Mutating a minibinder against a Pseudomonas antitoxin

The surface covered by this binder consisted of a stretch of β-strands, a loop presenting an aromatic ring, and an adjoining helix with acidic side chains. It belongs to a Pseudomonas protein containing an antitoxin Xre/MbcA/ParS toxin-binding domain. All structures and changes in binding described here were computed, and none was checked by experiment.

Target sequence: MDQIFENHFCTHYPEIFPSCGNETAPYFGLECRNGWFELLDATCTLIQKHQQEQHCAPLVAAQVKEKFGTLRFYYRGGDDYIGRLIDLAEYLSQSICDVCGKPGQTLERNKWLRTRCPSHAVELGQPATTVAAPTESPSQFADVIAAALHLFDLDAAAAARWLTNTNSALSQSPLASAISAGNYQQVVTLIGQIEHGVGR

Starting binder, 73 residues: MEIIYRLSPSVFRRAVQLYLASPDSPIKDEAERAELRQLGEELERRGDRVDADRERREFLRERFGDEFVDYLL

Here is the predicted structure of the unmutated complex.
Amino acid sequence: MDQIFENHFCTHYPEIFPSCGNETAPYFGLECRNGWFELLDATCTLIQKHQQEQHCAPLVAAQVKEKFGTLRFYYRGGDDYIGRLIDLAEYLSQSICDVCGKPGQTLERNKWLRTRCPSHAVELGQPATTVAAPTESPSQFADVIAAALHLFDLDAAAAARWLTNTNSALSQSPLASAISAGNYQQVVTLIGQIEHGVGR
Amino acid sequence: MEIIYRLSPSVFRRAVQLYLASPDSPIKDEAERAELRQLGEELERRGDRVDADRERREFLRERFGDEFVDYLL
């Protein structure tokens, strides 16, 4: 990831990435493109919040990278809930363009797997970055992820299927509605309606 | 603390398909190739299991060698 984005993780999640503040130790970095910045920021925000509320072994990242078009997040410590957050992040990475963070799909080209939006499906020159610089604003994507995981009783695969499949109420997937149109609160509200209003 | 490798079964199955499709794949025996494909299908059917992922790594290293495990991870 570009240094400005990696600095964000070092500053906001020093317990998850304890080595990146150490000038005398090698820092592995986030070995992926910038498009998964918001996904990883949301995931790390939820891990940090959970650890503040629970007595579990602190989660420490061992390696974060792209491989075969998917996010790989290898770690020490944590608990089952943290594992479910990371499972969901892996699943969602298969629907998020690793270049720009827009909705995408996993594509096979020349025996390689990549997750790309239509604009980045052909690797003809990479633009610098289209991902906005980090802000101090709370992650709205984190609210969607947490709400979806709760709706499905920590079943990360079921939460991912719901988030990535077209929903008739939204005329697109909940994930695409959130990350493309900025409708994060709309998706959270829909999840709440499902929990408390429809088919009870 | 041991490193936890969380890998979805669908990603595992696709990695197996790519590994076996490579002309440079060290796994040449058709029975061995079929066993690895069947394992990918079985893991996908079982779903996401943390304990299965760990046990699977140790089994895979013993059965298919370090090169395959390094390719996978």

In the starting model, the binder's N-terminal strand ran along target Tyr74, Tyr75 and Arg76, and binder Arg6 and Ser8 reached Asp87 and Glu90 on the target helix. The binder's first helix lay against target Phe68, Thr70 and Leu113, while its C-terminal backbone hydrogen-bonded to target Lys65, Lys67, Arg72 and Tyr74. Each step mutated the parent sequence, meaning the best design up to that point, and was compared with it.

Step 1 introduced Leu18Glu/Leu72Trp, and predicted affinity decreased sharply. Binder Leu18, in the first helix, had rested against target Leu113, and the backbone of Leu72, in the fourth, had bonded to target Arg72. The variant could not be placed reliably on the target. A charge at a nonpolar contact and a bulky indole near the C-terminus were both plausible liabilities, but their effects were not separated.

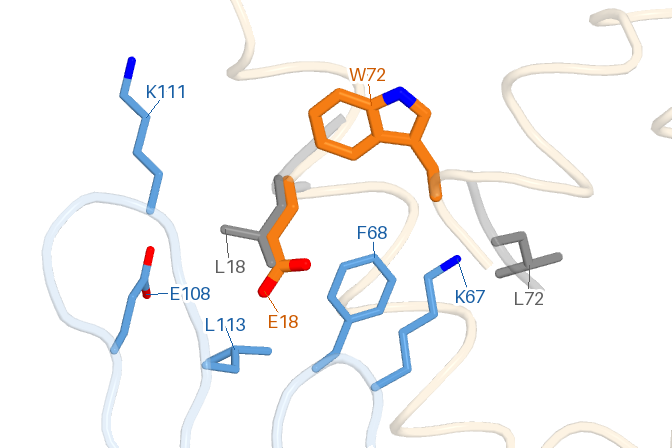
Leu18Glu/Leu72Trp overlaid on the parent's pose near target Lys67, Phe68 and Leu113, with old side chains in gray, new ones in orange and target residues in blue. Here and below, any dashes link polar atoms that lie close in one sampled model; the text counts only contacts that most of the models share.

With Met1Ile in step 2, computed binding went down. The binder's N-terminal methionine had lain along target Arg76 and hydrogen-bonded to it through the backbone. The mutant's position was uncertain, but a shorter, β-branched side chain may follow the long stem of an arginine less easily than a flexible one.

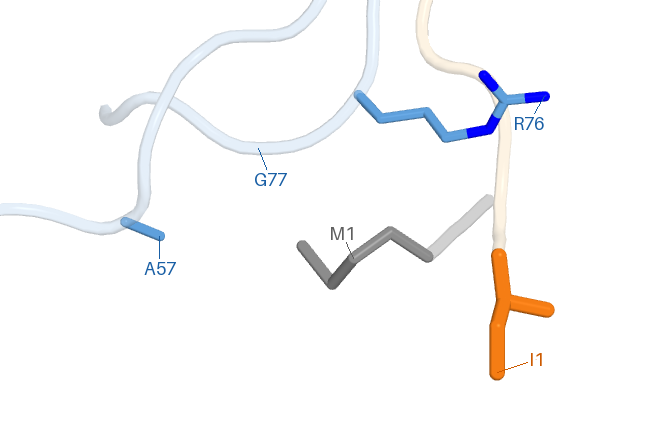
Met1Ile with target Ala57, Arg76 and Gly77.

Step 3, Asp48Leu, was predicted to destabilize the complex substantially. This binder loop residue had made no persistent contact with the target, and the mutant gave no dependable model, so contacts did not explain the loss. Aspartate often supports turns through local hydrogen bonds, which leucine cannot supply.

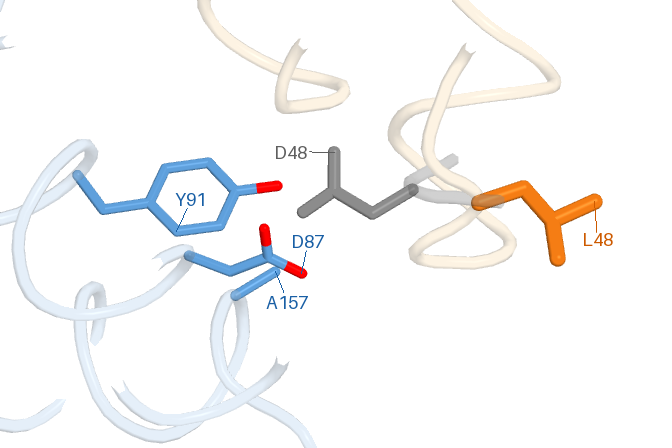
Asp48Leu with target Asp87 and Tyr91.

Step 4 combined Asp48Val/Leu73His, and predicted binding was reduced. Binder Leu73, the terminal residue, had made backbone hydrogen bonds to target Lys65 and Tyr74. Histidine could in principle keep these, but no trustworthy arrangement emerged. Either mutation could have been responsible, although a second nonpolar replacement of Asp48 fitted the idea that this loop preferred a polar residue.

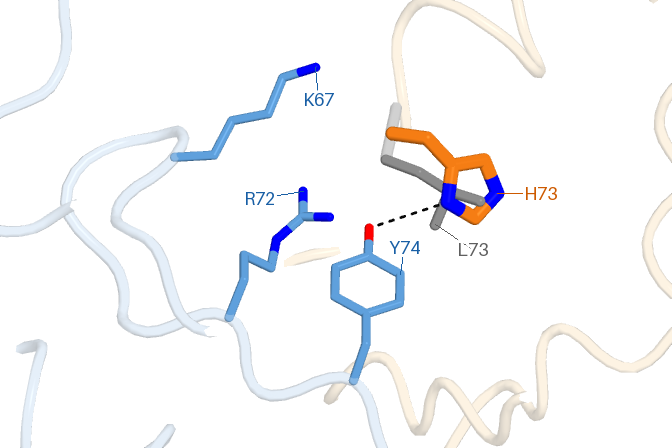
Leu73His with target Lys67, Arg72 and Tyr74.

After Glu2Asp in step 5, predicted binding was essentially unchanged, and the parent sequence was kept. Both side chains only grazed target Tyr75 and Arg76. Shortening an acid by one methylene apparently mattered little at the fringe of the interface.

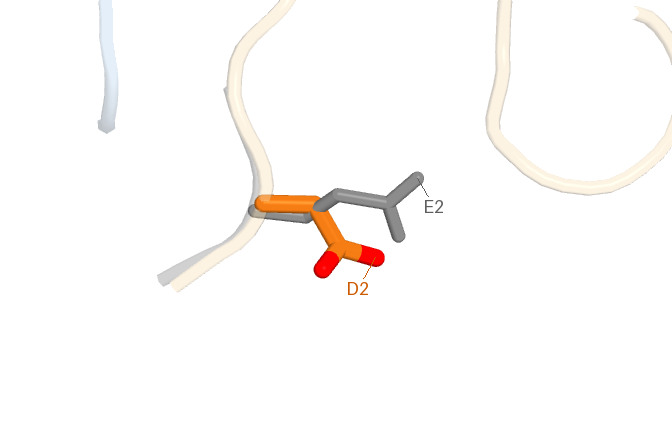
Glu2Asp, with no target residue near enough to be drawn.

For Tyr71Asn in step 6, predicted affinity was much lower. Binder Tyr71, in the fourth helix, had set its ring against target Phe68 and bonded through its backbone to target Lys67. The mutant's binding mode was unresolved. Asparagine is small and polar, and probably could not replace the broad surface that tyrosine offered the phenyl ring.

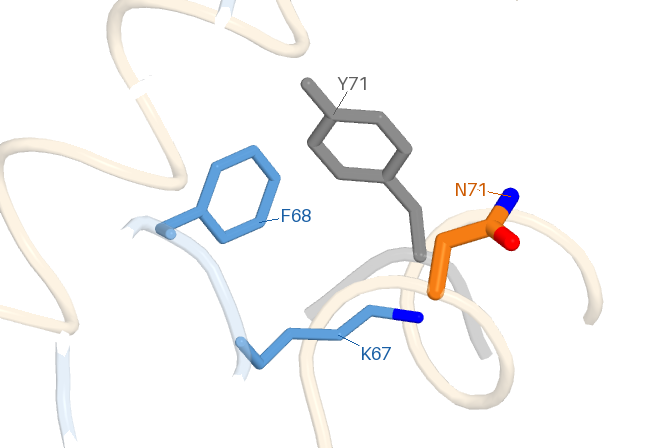
Tyr71Asn with target Lys67 and Phe68.

Arg6His followed in step 7, and predicted affinity decreased. From the binder's strand, arginine had formed a salt bridge with target Asp87, touched Tyr75 and hydrogen-bonded to the Gly83 backbone. Histidine kept the Gly83 bond and avoided the nearby positive charge of target Arg84, but it lost Tyr75 and held Asp87 by a hydrogen bond in place of the ion pair. Arginine's reach and charge seemed to be worth more than that repulsion cost.

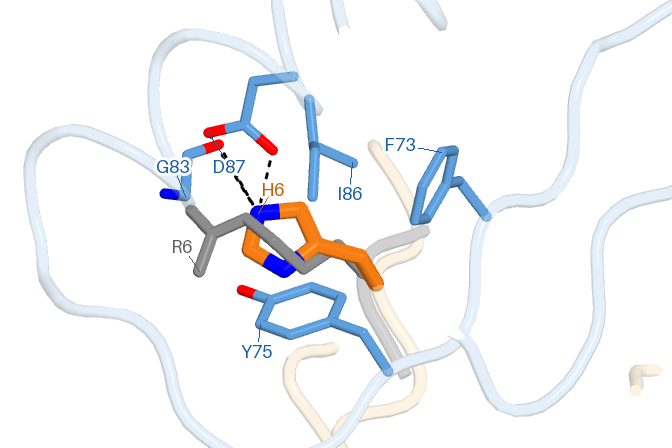
Arg6His with target Tyr75, Gly83 and Asp87.

Step 8 made Glu2Arg/Pro9Leu, and computed binding went down steeply. Binder Glu2 had been peripheral, Pro9 had no regular target partner, and the variant found no convincing placement, so the contacts offered little explanation. The charge reversal put an arginine in the neighborhood of target Arg76, while losing proline may have loosened the start of the first helix.

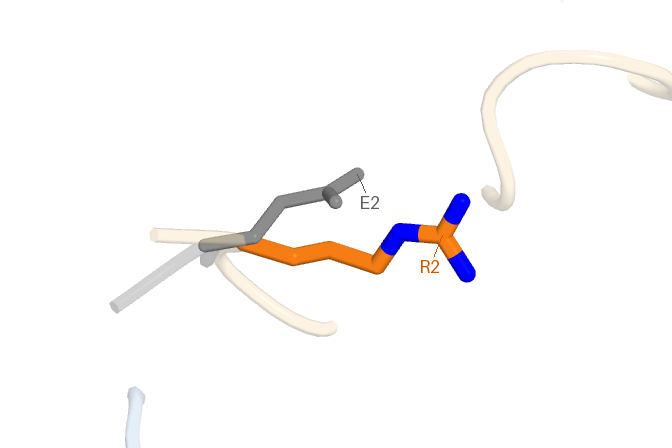
Glu2Arg, with no target residue within drawing distance.

In step 9, Leu18Ala left predicted binding greatly reduced. The complex was no longer well defined once the leucine that had met target Leu113 was cut back to a methyl group. Alanine suits helices and adds no charge, so the likely cause was lost hydrophobic bulk, a reading also consistent with the earlier glutamate variant.

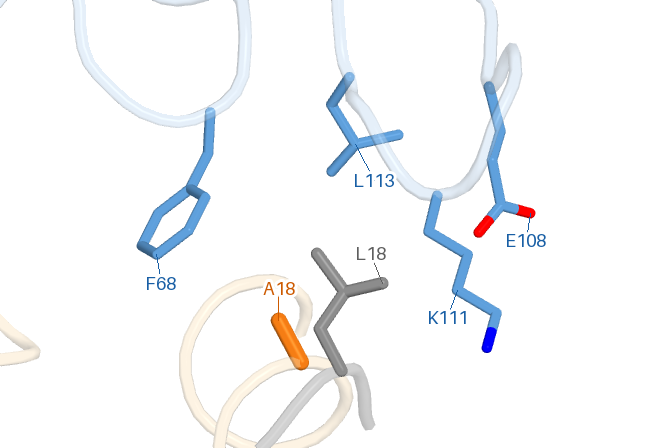
Leu18Ala with target Phe68, Lys111 and Leu113.

Ile4Trp, in step 10, was predicted to destabilize the complex strongly. Binder Ile4 had paired backbone to backbone with target Tyr75 and leaned against that residue. Tryptophan gave no reliable docking. A compact, β-branched side chain favors strand geometry, and the large indole may have disturbed this pairing.

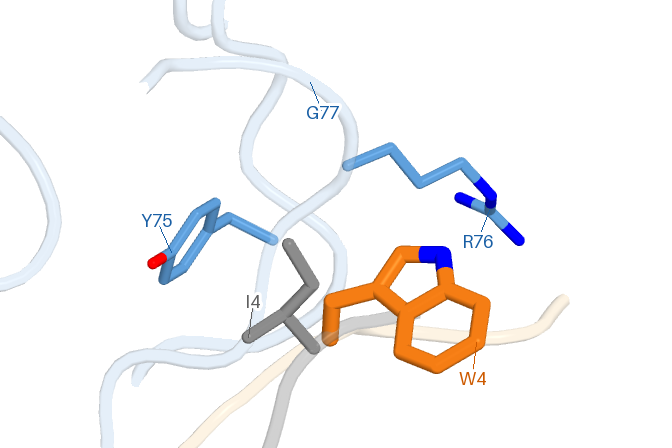
Ile4Trp superimposed on the parent's pose beside target Tyr75, Arg76 and Gly77.

Step 11 paired Ile3Tyr/Ala21Glu, and predicted affinity was far lower. Binder Ile3, just ahead of the strand, had nestled against target Ala62 and Arg76, whereas Ala21 in the first helix had no lasting target contact. The variant's orientation remained uncertain. Tyrosine may have crowded the space by Ala62, though the added glutamate could not be excluded as a cause.

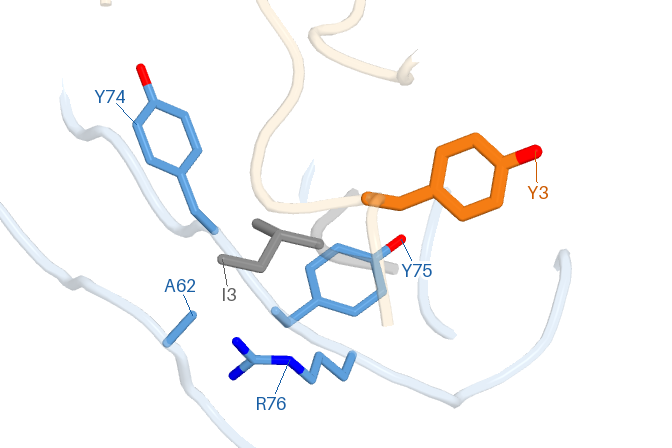
Ile3Tyr superimposed on the parent's pose among target Ala62, Tyr74, Tyr75 and Arg76.

With Tyr5Phe in step 12, computed binding went down markedly. This binder strand residue had lain against target Tyr74, and although the ring was retained, the mutant could not be positioned with confidence. Only a hydroxyl was removed, and it had shown no hydrogen bond to the target, so the size of the loss was unexplained.

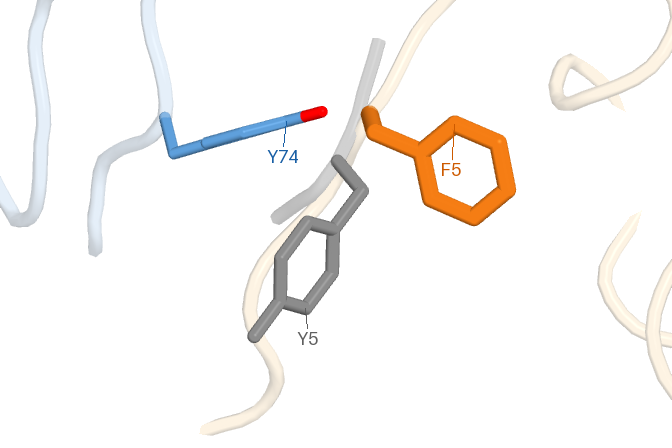
Tyr5Phe with target Tyr74.

Step 13 tested Arg14Pro/Leu73Met, for which predicted affinity decreased greatly. Binder Arg14 had touched target Leu113 from within the first helix, and Leu73 had tied the terminal backbone to the target's strands. No clear binding mode survived. Proline lacks the amide hydrogen a helix needs and was the likelier culprit, but neither mutation was tried alone.

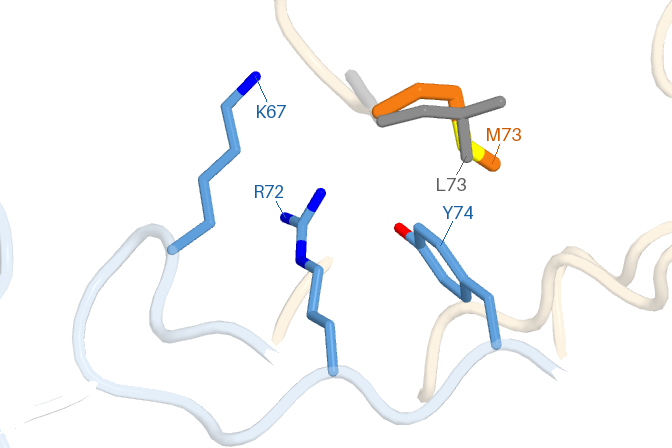
Leu73Met with target Lys67, Arg72 and Tyr74.

Predicted binding was much reduced by Ile3Phe/Tyr71Phe in step 14. The mutations altered the binder's contacts at both ends, with target Ala62 and Arg76 at one and Phe68 at the other, and left the model ambiguous. An aromatic at position 3 again accompanied a large loss, suggesting limited room there, but removal of the Tyr71 hydroxyl may also have contributed.

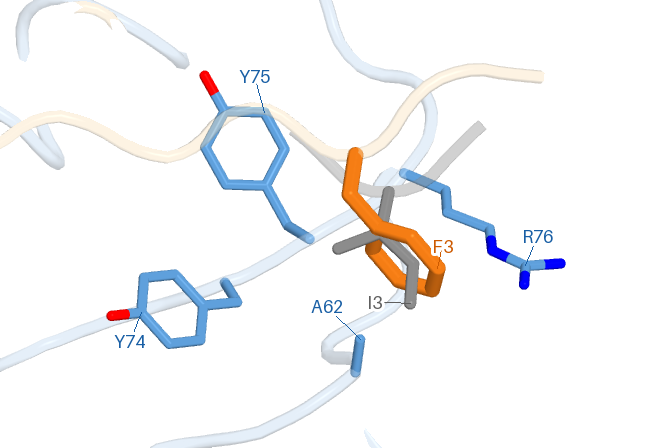
Ile3Phe with target Ala62, Tyr74 and Arg76.

Step 15 introduced Met1Gln/Arg14Ile, and predicted affinity increased. Binder Gln1 kept methionine's contacts with target Arg76 and added a hydrogen bond to the backbone of target Gly77. Ile14 only brushed target Leu113, which arginine had contacted more fully. The new bond was an attractive explanation, since glutamine is unbranched near the backbone, like methionine, but ends in a polar amide. The credit could not be divided, however, and both mutations entered the parent sequence.

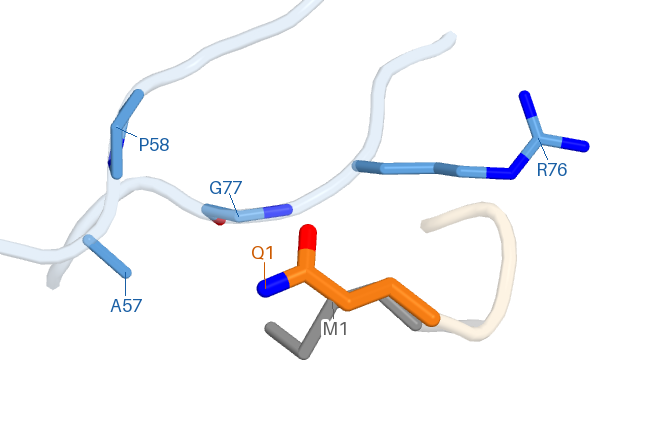
Met1Gln with target Ala57, Arg76 and Gly77.

On this background, Ile4Asn/Ser8Pro in step 16 sent computed binding far down. Besides changing the strand residue paired with target Tyr75, it removed binder Ser8, which in the starting model had touched target Tyr91 and bonded to Glu90 through both backbone and side chain. Proline can donate neither bond, though without a dependable model the blame could not be assigned.

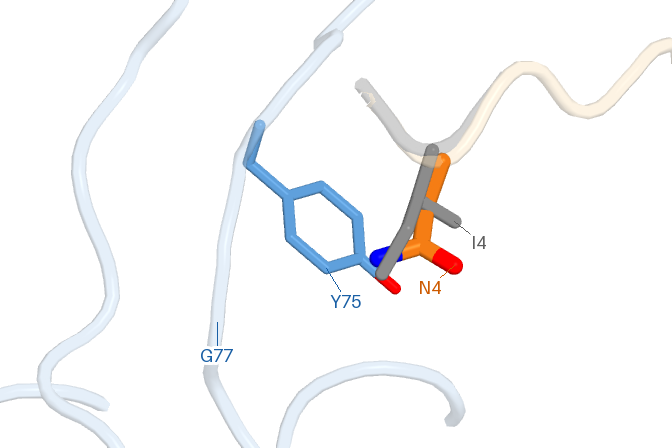
Ile4Asn with target Tyr75 and Gly77.

Step 17 made Ile4Asn alone, and predicted affinity was much lower. Asparagine preserved the backbone pairing and contact with target Tyr75, but binder Arg6 lost its hydrogen bond to the target Gly83 backbone. As with tryptophan, giving up a β-branched aliphatic residue may have made the strand sit less well. This mutation was thus damaging even without Ser8Pro.

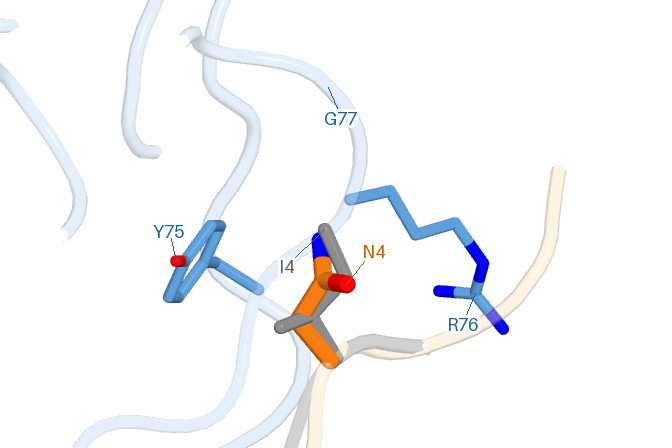
Ile4Asn with target Tyr75, Arg76 and Gly77.

With Ala52Leu in step 18, predicted binding was improved, and the mutation was kept. Neither residue at this binder loop position made sustained contact with the target. Nearby, however, binder Arg49 came to rest against target Tyr91, while Arg6 gave up its contacts with target Tyr75 and Gly83. The effect appeared indirect, perhaps because leucine repacked the loop and changed how it faced the target helix.

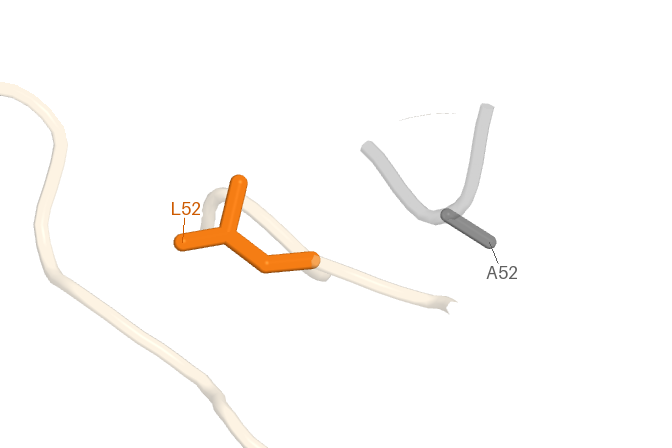
Ala52Leu with the previous binder superimposed on the new pose and no target residue close enough to show.

The best design overall carried Met1Gln/Arg14Ile/Ala52Leu. Its predicted affinity was much higher than that of the starting binder, and its interface was modelled with confidence.

Final sequence: QEIIYRLSPSVFRIAVQLYLASPDSPIKDEAERAELRQLGEELERRGDRVDLDRERREFLRERFGDEFVDYLL

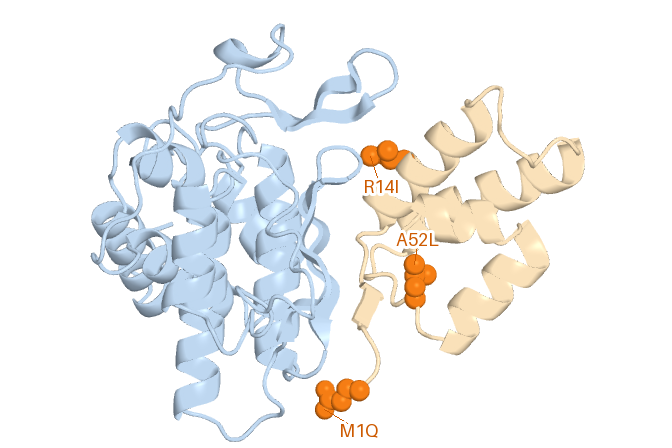
The final complex, with the target pale blue, the binder pale orange and the side chains that differ from the start as orange spheres.

Taken together, the predictions favored a binder that paired a strand with target Tyr75, using compact isoleucines at binder positions 3 and 4, tyrosine at 5 against target Tyr74, and a long, flexible residue at 1, with glutamine able to reach target Gly77. The acidic target helix suited arginines: in the final model, binder Arg6 formed a salt bridge with Asp87, and Arg49 with Asp87 and Glu90 while also lying against Tyr91. Target Phe68 was covered by binder Ala15, Leu18 and Tyr71, with a sizeable hydrophobic side chain preferred at 18 and tyrosine at 71, and the binder's C-terminal backbone bonded to target Lys65, Lys67 and Arg72. Behind the interface, the predictions preferred Asp48 and Leu52. They argued against shrinking positions 18 or 71, putting tryptophan or asparagine at 4, losing the charge at 6 or the hydroxyl at 5, and making 48 nonpolar. Aromatics at 3 and prolines at 8 or 14 also looked unfavorable, though these were seen only alongside other mutations.